Biochemist: The target is a halobacterial output domain-containing protein from Halapricum: MSEDIEKHASGGDARPEGNFHEALQELLISAHENGIDVTGGWQIVPEGDTALAWDVEITQLARETTHQSPTTDRFPIDSILTAVASHEGVEKTELPPLQDSIDVESLETMFDDLADGQPGEVTFYYSGHRVTVYGDGRITVEG

The starting binder is a nanobody, numbered sequentially along its chain: DVQLQASGGGSVQAGGSLRLSCVASQNIFEKSISGWYRQVPGSQRERVALIKQDILAHAGSVEGRFTISRDNAKNSIYLQMNNLKPEDSAVYYCRAILGRDYWGQGTQVTVSS

A model of the two together, with the target as the first chain:
Amino acid sequence: MSEDIEKHASGGDARPEGNFHEALQELLISAHENGIDVTGGWQIVPEGDTALAWDVEITQLARETTHQSPTTDRFPIDSILTAVASHEGVEKTELPPLQDSIDVESLETMFDDLADGQPGEVTFYYSGHRVTVYGDGRITVEG
Amino acid sequence: DVQLQASGGGSVQAGGSLRLSCVASQNIFEKSISGWYRQVPGSQRERVALIKQDILAHAGSVEGRFTISRDNAKNSIYLQMNNLKPEDSAVYYCRAILGRDYWGQGTQVTVSS
Repeated sequence: MSEDIEKHASGGDARPEGNFHEALQELLISAHENGIDVTGGWQIVPEGDTALAWDVEITQLARETTHQSPTTDRFPIDSILTAVASHEGVEKTELPPLQDSIDVESLETMFDDLADGQPGEVTFYYSGHRVTVYGDGRITVEG
Repeated sequence: DVQLQASGGGSVQAGGSLRLSCVASQNIFEKSISGWYRQVPGSQRERVALIKQDILAHAGSVEGRFTISRDNAKNSIYLQMNNLKPEDSAVYYCRAILGRDYWGQGTQVTVSS
């Protein structure tokens, strides 16, 4: 059951400002599940009162998972699997084998060849996501 | 025999952009390890960005500013260089490795303060 949207103000309903955030989240999720495209501009003018009006712009953010792998001399294959599994909300064993999706030897070689004195990055696609591995151990998953 | 022709260099002020192109005489970039290198006189040639198939790699010194890409239909690779800095000034060379090692002739990039 969706909660009413209320300001976090003394004197009103005791609902905190966090309740507005949660109600908005539930509304957006429900709209999405019903096939409603919420992106773009929305003008909100309450019935019978033109003193209050809002112009709302909704932009869908690209979802990204960030993972920090331990710093090592080796390309962080296990951390890549962990990051992608976390992004998909599954166990690592449910992912397709990395070597079936990408030439792992080339990936490792290209990463090592660019690490001279400064962290580099390597970007590839795995399990339908764009994965970036940085020389400082950061791994991002997008998509 | 494959020949690589690099172009797109020039002079630009700091913060500016340039796009380098490297055209191959044959379709080599689809399967090769290829990319861009740069060299300042008196220094070793530095790897800048590499591409093989769908794997992209960039040196940390150009992270977030340079992007390598490939267009197989035009037998070309590119280096989009944004937010250029004086330390990016160098001769840029394209390279492709497929059985043999092929180098372009280089194109000068000069970034002034």

Where do they meet?

Structural biologist: The binder's CDR2 lies against a helical stretch of the target, including S106, M110 and L114, and pairs backbone to backbone with a strand at E121 and T123. All structures and effects here are computed predictions, not measurements.

Biochemist: Taking the starting binder as the parent sequence, what does the first trial, H58R in CDR2, do to complex formation?

Structural biologist: Complex formation is predicted to be favoured. Histidine makes a backbone hydrogen bond with target E121. Arginine keeps it, packs against E121 and adds a salt bridge, so a long, positive side chain seems to suit this acidic neighbour. H58R joins the parent sequence.

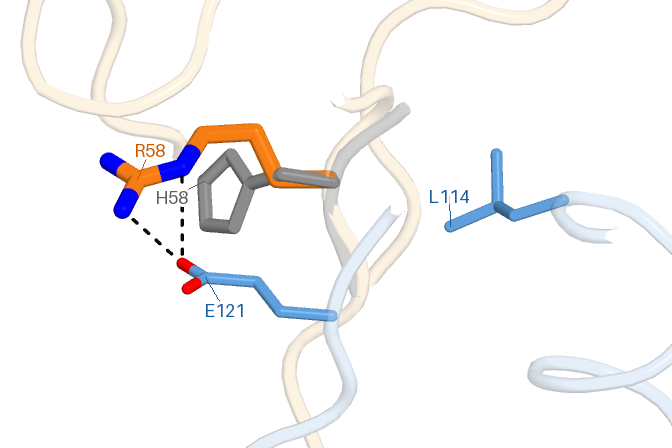
H58R near target L114 and E121, with the old side chain gray, the new one orange and target residues blue. In every panel, a dashed line is a polar contact in that particular model; the text follows the consensus of the predictions, so the two can differ.

Biochemist: Does I33Y, in CDR1, weaken or strengthen binding?

Structural biologist: It strengthens predicted binding. Isoleucine rests on target S106, T109 and M110. Tyrosine keeps only M110 of these, but hydrogen-bonds to target D113, probably a good trade where greasy and acidic surfaces adjoin. I33Y is carried forward too.

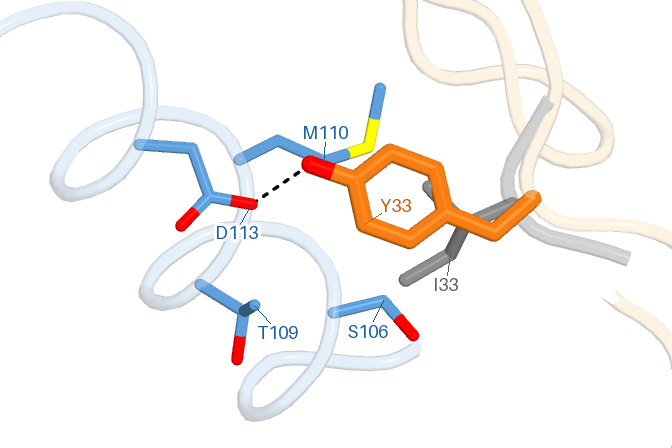
I33Y with target S106, T109, M110 and D113.

Biochemist: Any binding benefit from I55L, in CDR2?

Structural biologist: None; it's a large predicted liability. Both isomers pack against target I102, S106, L107 and M110, so the contacts don't explain it. The position of the branch may matter.

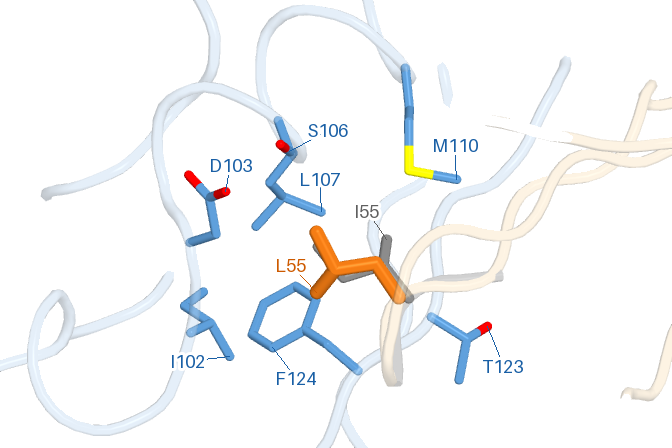
I55L with target I102, S106, L107 and M110.

Biochemist: Suppose I51W is introduced in CDR2. Is binding predicted to drop?

Structural biologist: Yes, steeply. Either residue only grazes target M110, but binder R47, L50 and A57 all lose their packing on target L114. The bulky ring may displace its neighbours.

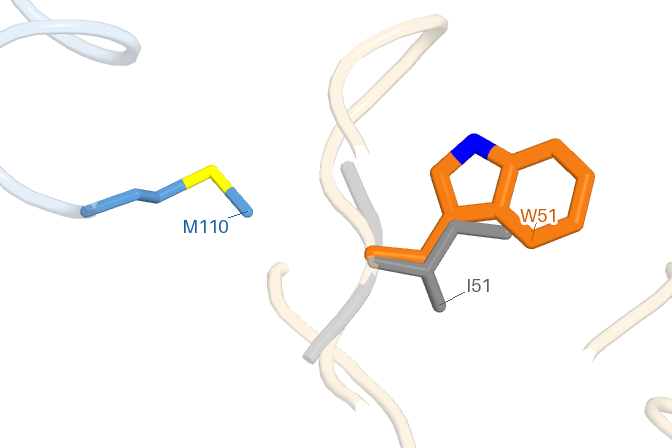
I51W beside target M110.

Biochemist: How does K52S, also in CDR2, affect complex formation?

Structural biologist: It's predicted to be strongly disfavoured. Lysine hydrogen-bonds to target S106 and lies against S106 and M110. Serine keeps only the M110 contact, presumably because it lacks the reach.

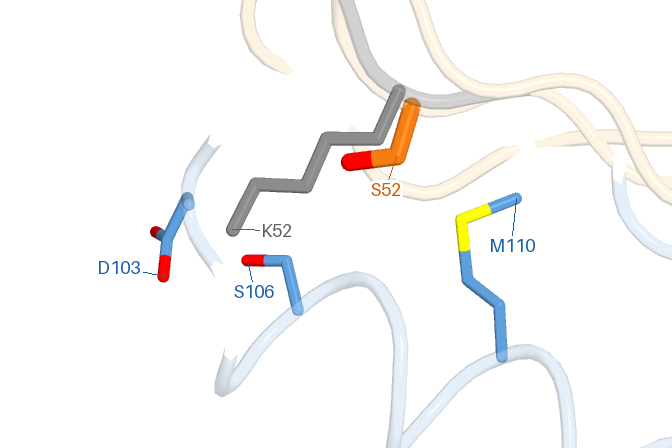
K52S with target D103, S106 and M110.

Biochemist: Is binding weaker or stronger with A57G, in CDR2?

Structural biologist: Stronger, in the prediction. Alanine packs on target M110, L114 and V122, which glycine hardly touches. Meanwhile, binder L50 gains packing on M110, and binder E63 no longer sits near the like-charged target E121, though binder G60 loses its backbone bond to target P119. Removing the methyl may let the loop settle more comfortably. The parent sequence now includes A57G.

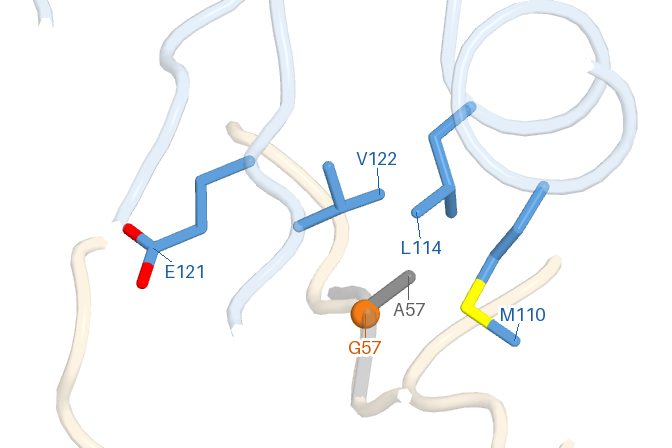
A57G with target M110, L114, E121 and V122.

Biochemist: Is anything gained from L50F, at the start of CDR2?

Structural biologist: No, the predicted cost is large. Phenylalanine covers target M110 and L114 as leucine does. Binder R47 gains a salt bridge to target D113 but leaves L114. These mixed changes don't clearly explain the result; the ring may be too bulky.

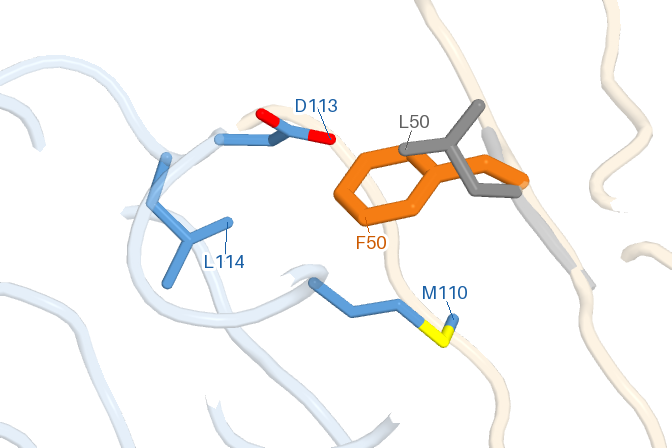
L50F with target M110, D113 and L114.

Biochemist: Assume A59L, at the other end of CDR2. Does predicted binding fall?

Structural biologist: Yes, sharply. Alanine skims target L114 and G120, and leucine adds only a glancing touch of P119. Binder G60 regains its bond to P119, but binder R47 loses its hydrogen bond to target D113's backbone. The extra bulk seems to shift the interface without filling anything.

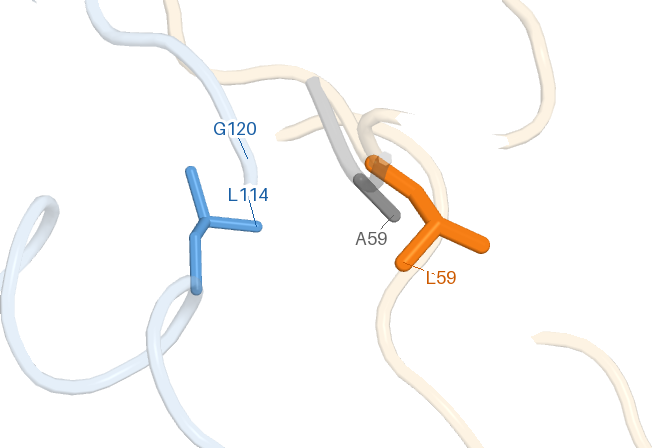
A59L with target L114 and G120.

Biochemist: What do you predict for the complex with I55R?

Structural biologist: Its formation is expected to be heavily disfavoured. Isoleucine sits on target S106, L107 and M110, while the arginine variant has no reliable pose to read contacts from. A long, charged side chain plausibly suits this largely nonpolar patch badly.

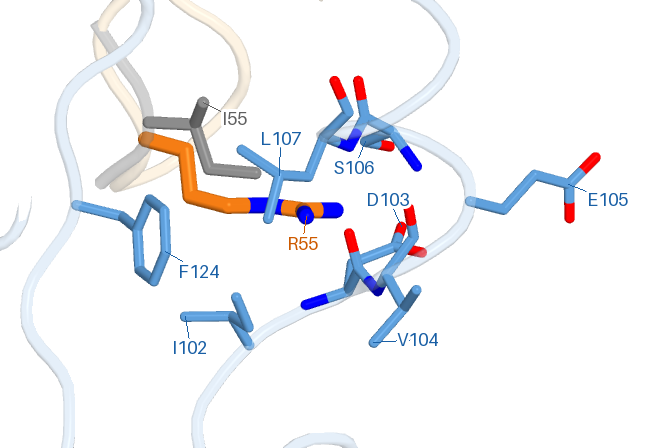
I55R laid onto the parent sequence's pose, near target I102, D103, S106 and L107.

Biochemist: Does G57N strengthen or weaken binding?

Structural biologist: It greatly weakens modelled binding. Where glycine makes little contact, asparagine packs on target M110 and V122 and hydrogen-bonds to M110's backbone. However, binder R47 loses its hold on target D113 and L114. A side chain here may wedge the neighbouring surfaces apart.

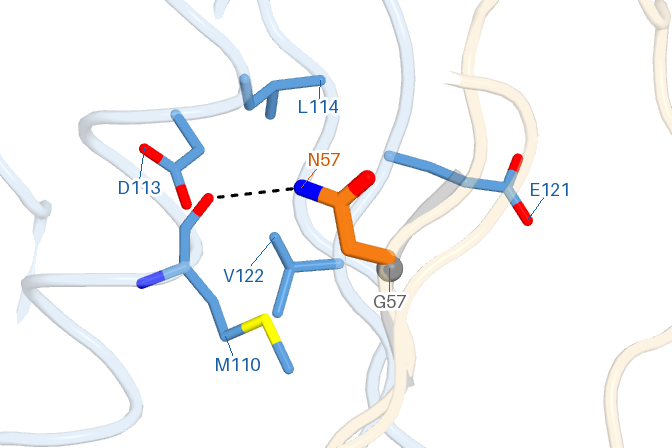
G57N with target M110, D113, L114, E121 and V122.

Biochemist: Any benefit from L50G?

Structural biologist: None; it's a major predicted liability. Leucine's packing on target M110 and L114 dwindles to a brush with M110, probably leaving a hydrophobic gap. Binder R47 swaps its bond to target D113's backbone for a salt bridge, which doesn't appear to compensate.

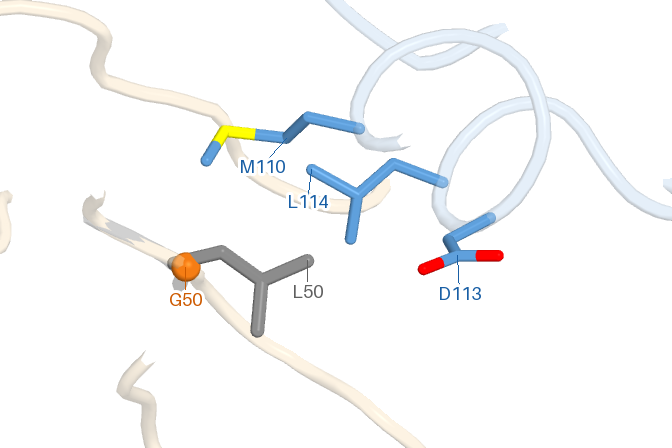
L50G with target M110, D113 and L114.

Biochemist: If G57H is introduced, is binding expected to drop?

Structural biologist: Yes, by a wide margin. Glycine lies lightly over target M110, L114, E121 and V122, whereas the histidine variant can't be placed with confidence. With alanine and asparagine also trailing glycine, I infer there is very little room here.

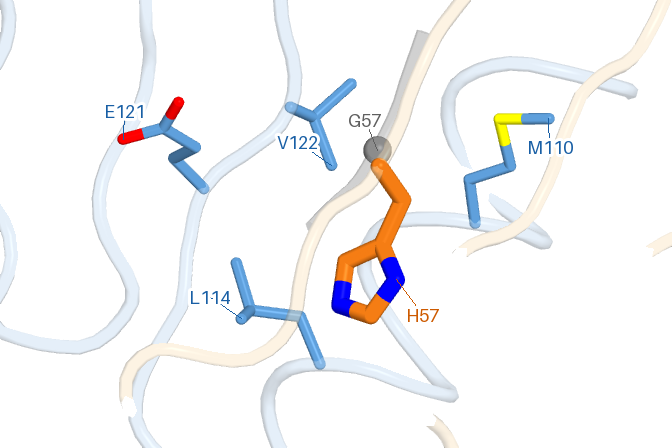
G57H with target M110, L114, E121 and V122.

Biochemist: What happens to complex formation with I55V?

Structural biologist: It's predicted to be disfavoured, though less than with leucine or arginine. Valine keeps target L107 and M110 and picks up I102, but loses S106. It shares isoleucine's branching near the backbone while being a carbon shorter, suggesting that both shape and length count.

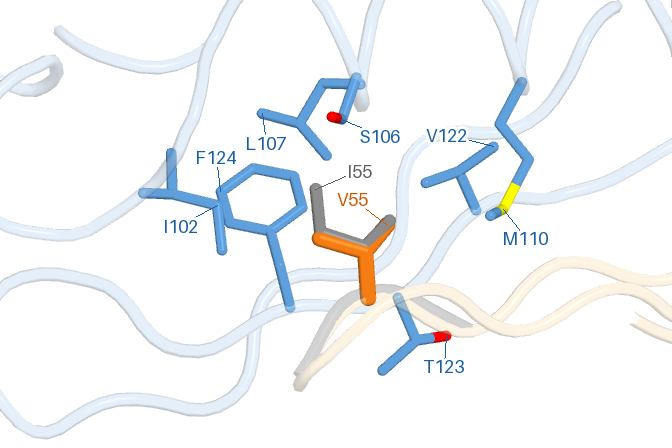
I55V with target I102, S106, L107 and M110.

Biochemist: Does Y33Q weaken or strengthen binding?

Structural biologist: It weakens predicted binding considerably. Tyrosine's packing on target M110 and its hydrogen bond to D113 both disappear, and glutamine merely grazes D113. Polarity alone seems insufficient without a ring to pack and aim the donor.

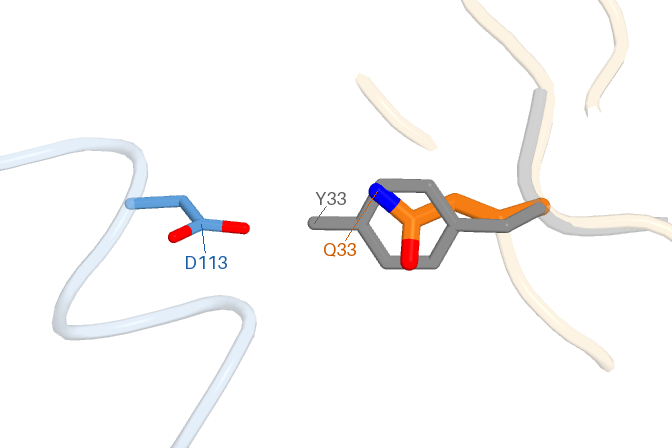
Y33Q near target D113, with the parent sequence's structure laid onto the new pose.

Biochemist: Does the replacement L56Y, in CDR2, bring any benefit?

Structural biologist: No predicted benefit, and no real harm. Both residues hydrogen-bond to target T123 backbone to backbone, which probably explains why the side chain matters little. The parent sequence keeps leucine.

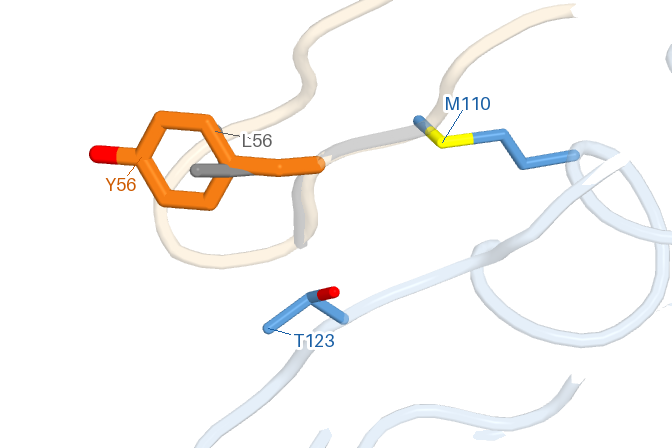
L56Y with target M110 and T123.

Biochemist: Assume I51F. Is binding predicted to decline?

Structural biologist: Yes, severely. Isoleucine scarcely meets target M110, yet the phenylalanine variant yields no dependable pose. As with tryptophan, an aromatic ring may disturb the way CDR2 is held.

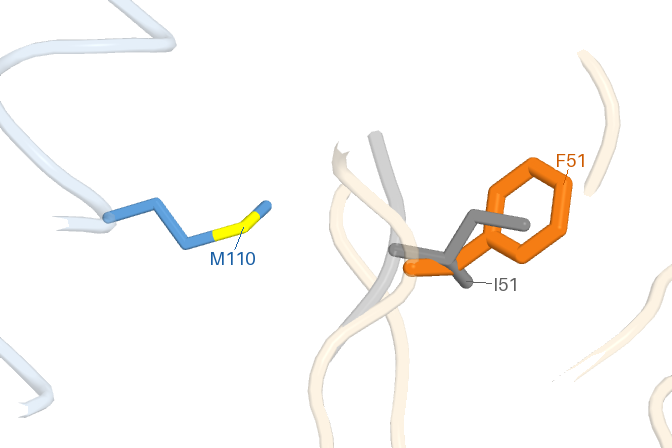
I51F laid onto the parent sequence's pose, beside target M110.

Biochemist: How does complex formation respond to Y33F?

Structural biologist: It's predicted to be disfavoured, though less than with glutamine. The ring still packs on target M110, but the D113 hydrogen bond goes with the hydroxyl, and binder R47 slips off target L114. Ring and hydroxyl both appear to contribute.

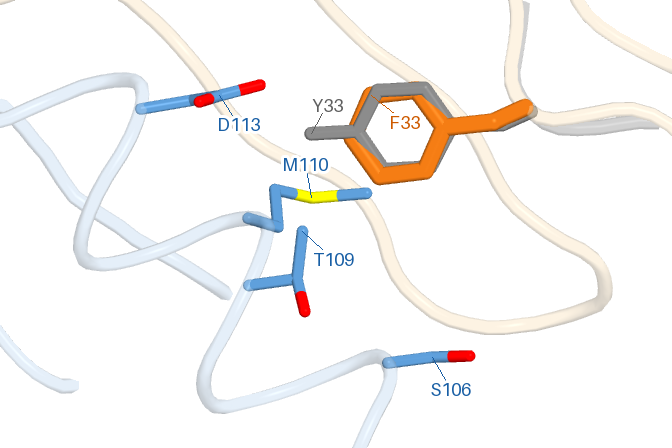
Y33F with target S106, T109, M110 and D113.

Biochemist: Is binding stronger or weaker with L50N?

Structural biologist: Much weaker, as computed. Asparagine keeps leucine's contact with target M110 but loses L114, despite a salt bridge from binder R47 to target D113. With phenylalanine and glycine also faring badly, this spot seems to need a medium-sized hydrophobic side chain.

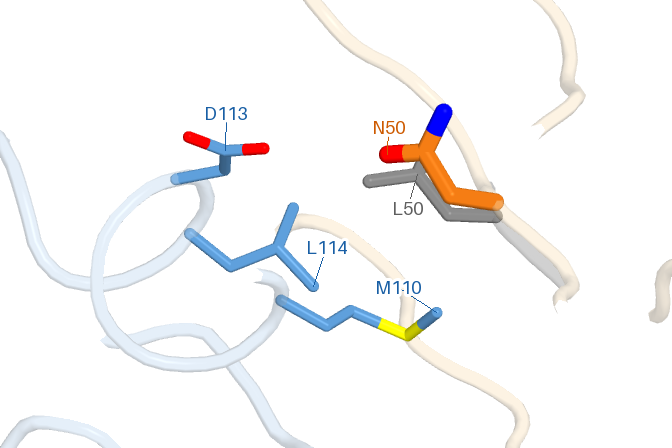
L50N with target M110, D113 and L114.

Biochemist: Which design is best overall?

Structural biologist: The one carrying I33Y+A57G+H58R. Its interface is confidently modelled, and its predicted binding is far better than the starting binder's: DVQLQASGGGSVQAGGSLRLSCVASQNIFEKSYSGWYRQVPGSQRERVALIKQDILGRAGSVEGRFTISRDNAKNSIYLQMNNLKPEDSAVYYCRAILGRDYWGQGTQVTVSS

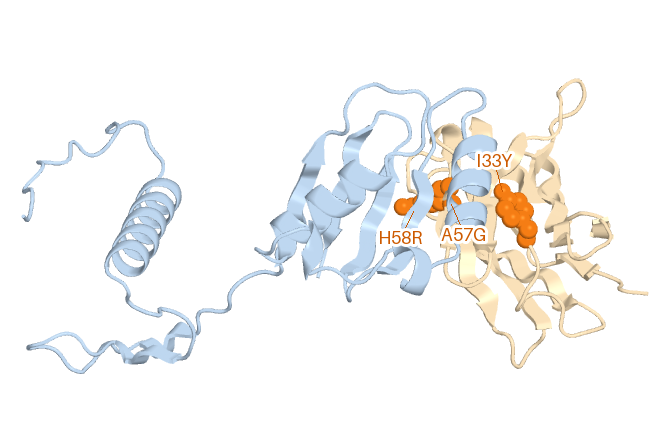
The whole final complex, with the target pale blue, the binder pale orange and the side chains that differ from the start as orange spheres.

Biochemist: So what does this target want from a binder?

Structural biologist: The predictions favour close-fitting hydrophobic cover for the target's L107, M110 and L114, supplied by binder I55 and L50. Around that, they favour polar groups with enough reach: binder Y33 resting on target M110 while bonding to D113, K52 reaching target S106, and R58 pairing with target E121. Framework R47 holds target D113 and L114, and the backbone of binder S61 bonds to target Q118.

Along the target's strand, binder positions 56 and 58 pair through their backbones. Position 56 accepts leucine or tyrosine, while 57 does best as glycine. The predictions argue against added bulk at binder 57 or 59, aromatics at 50 or 51, glycine or asparagine at 50, a short side chain at 52, and even conservative replacements of Y33 or I55.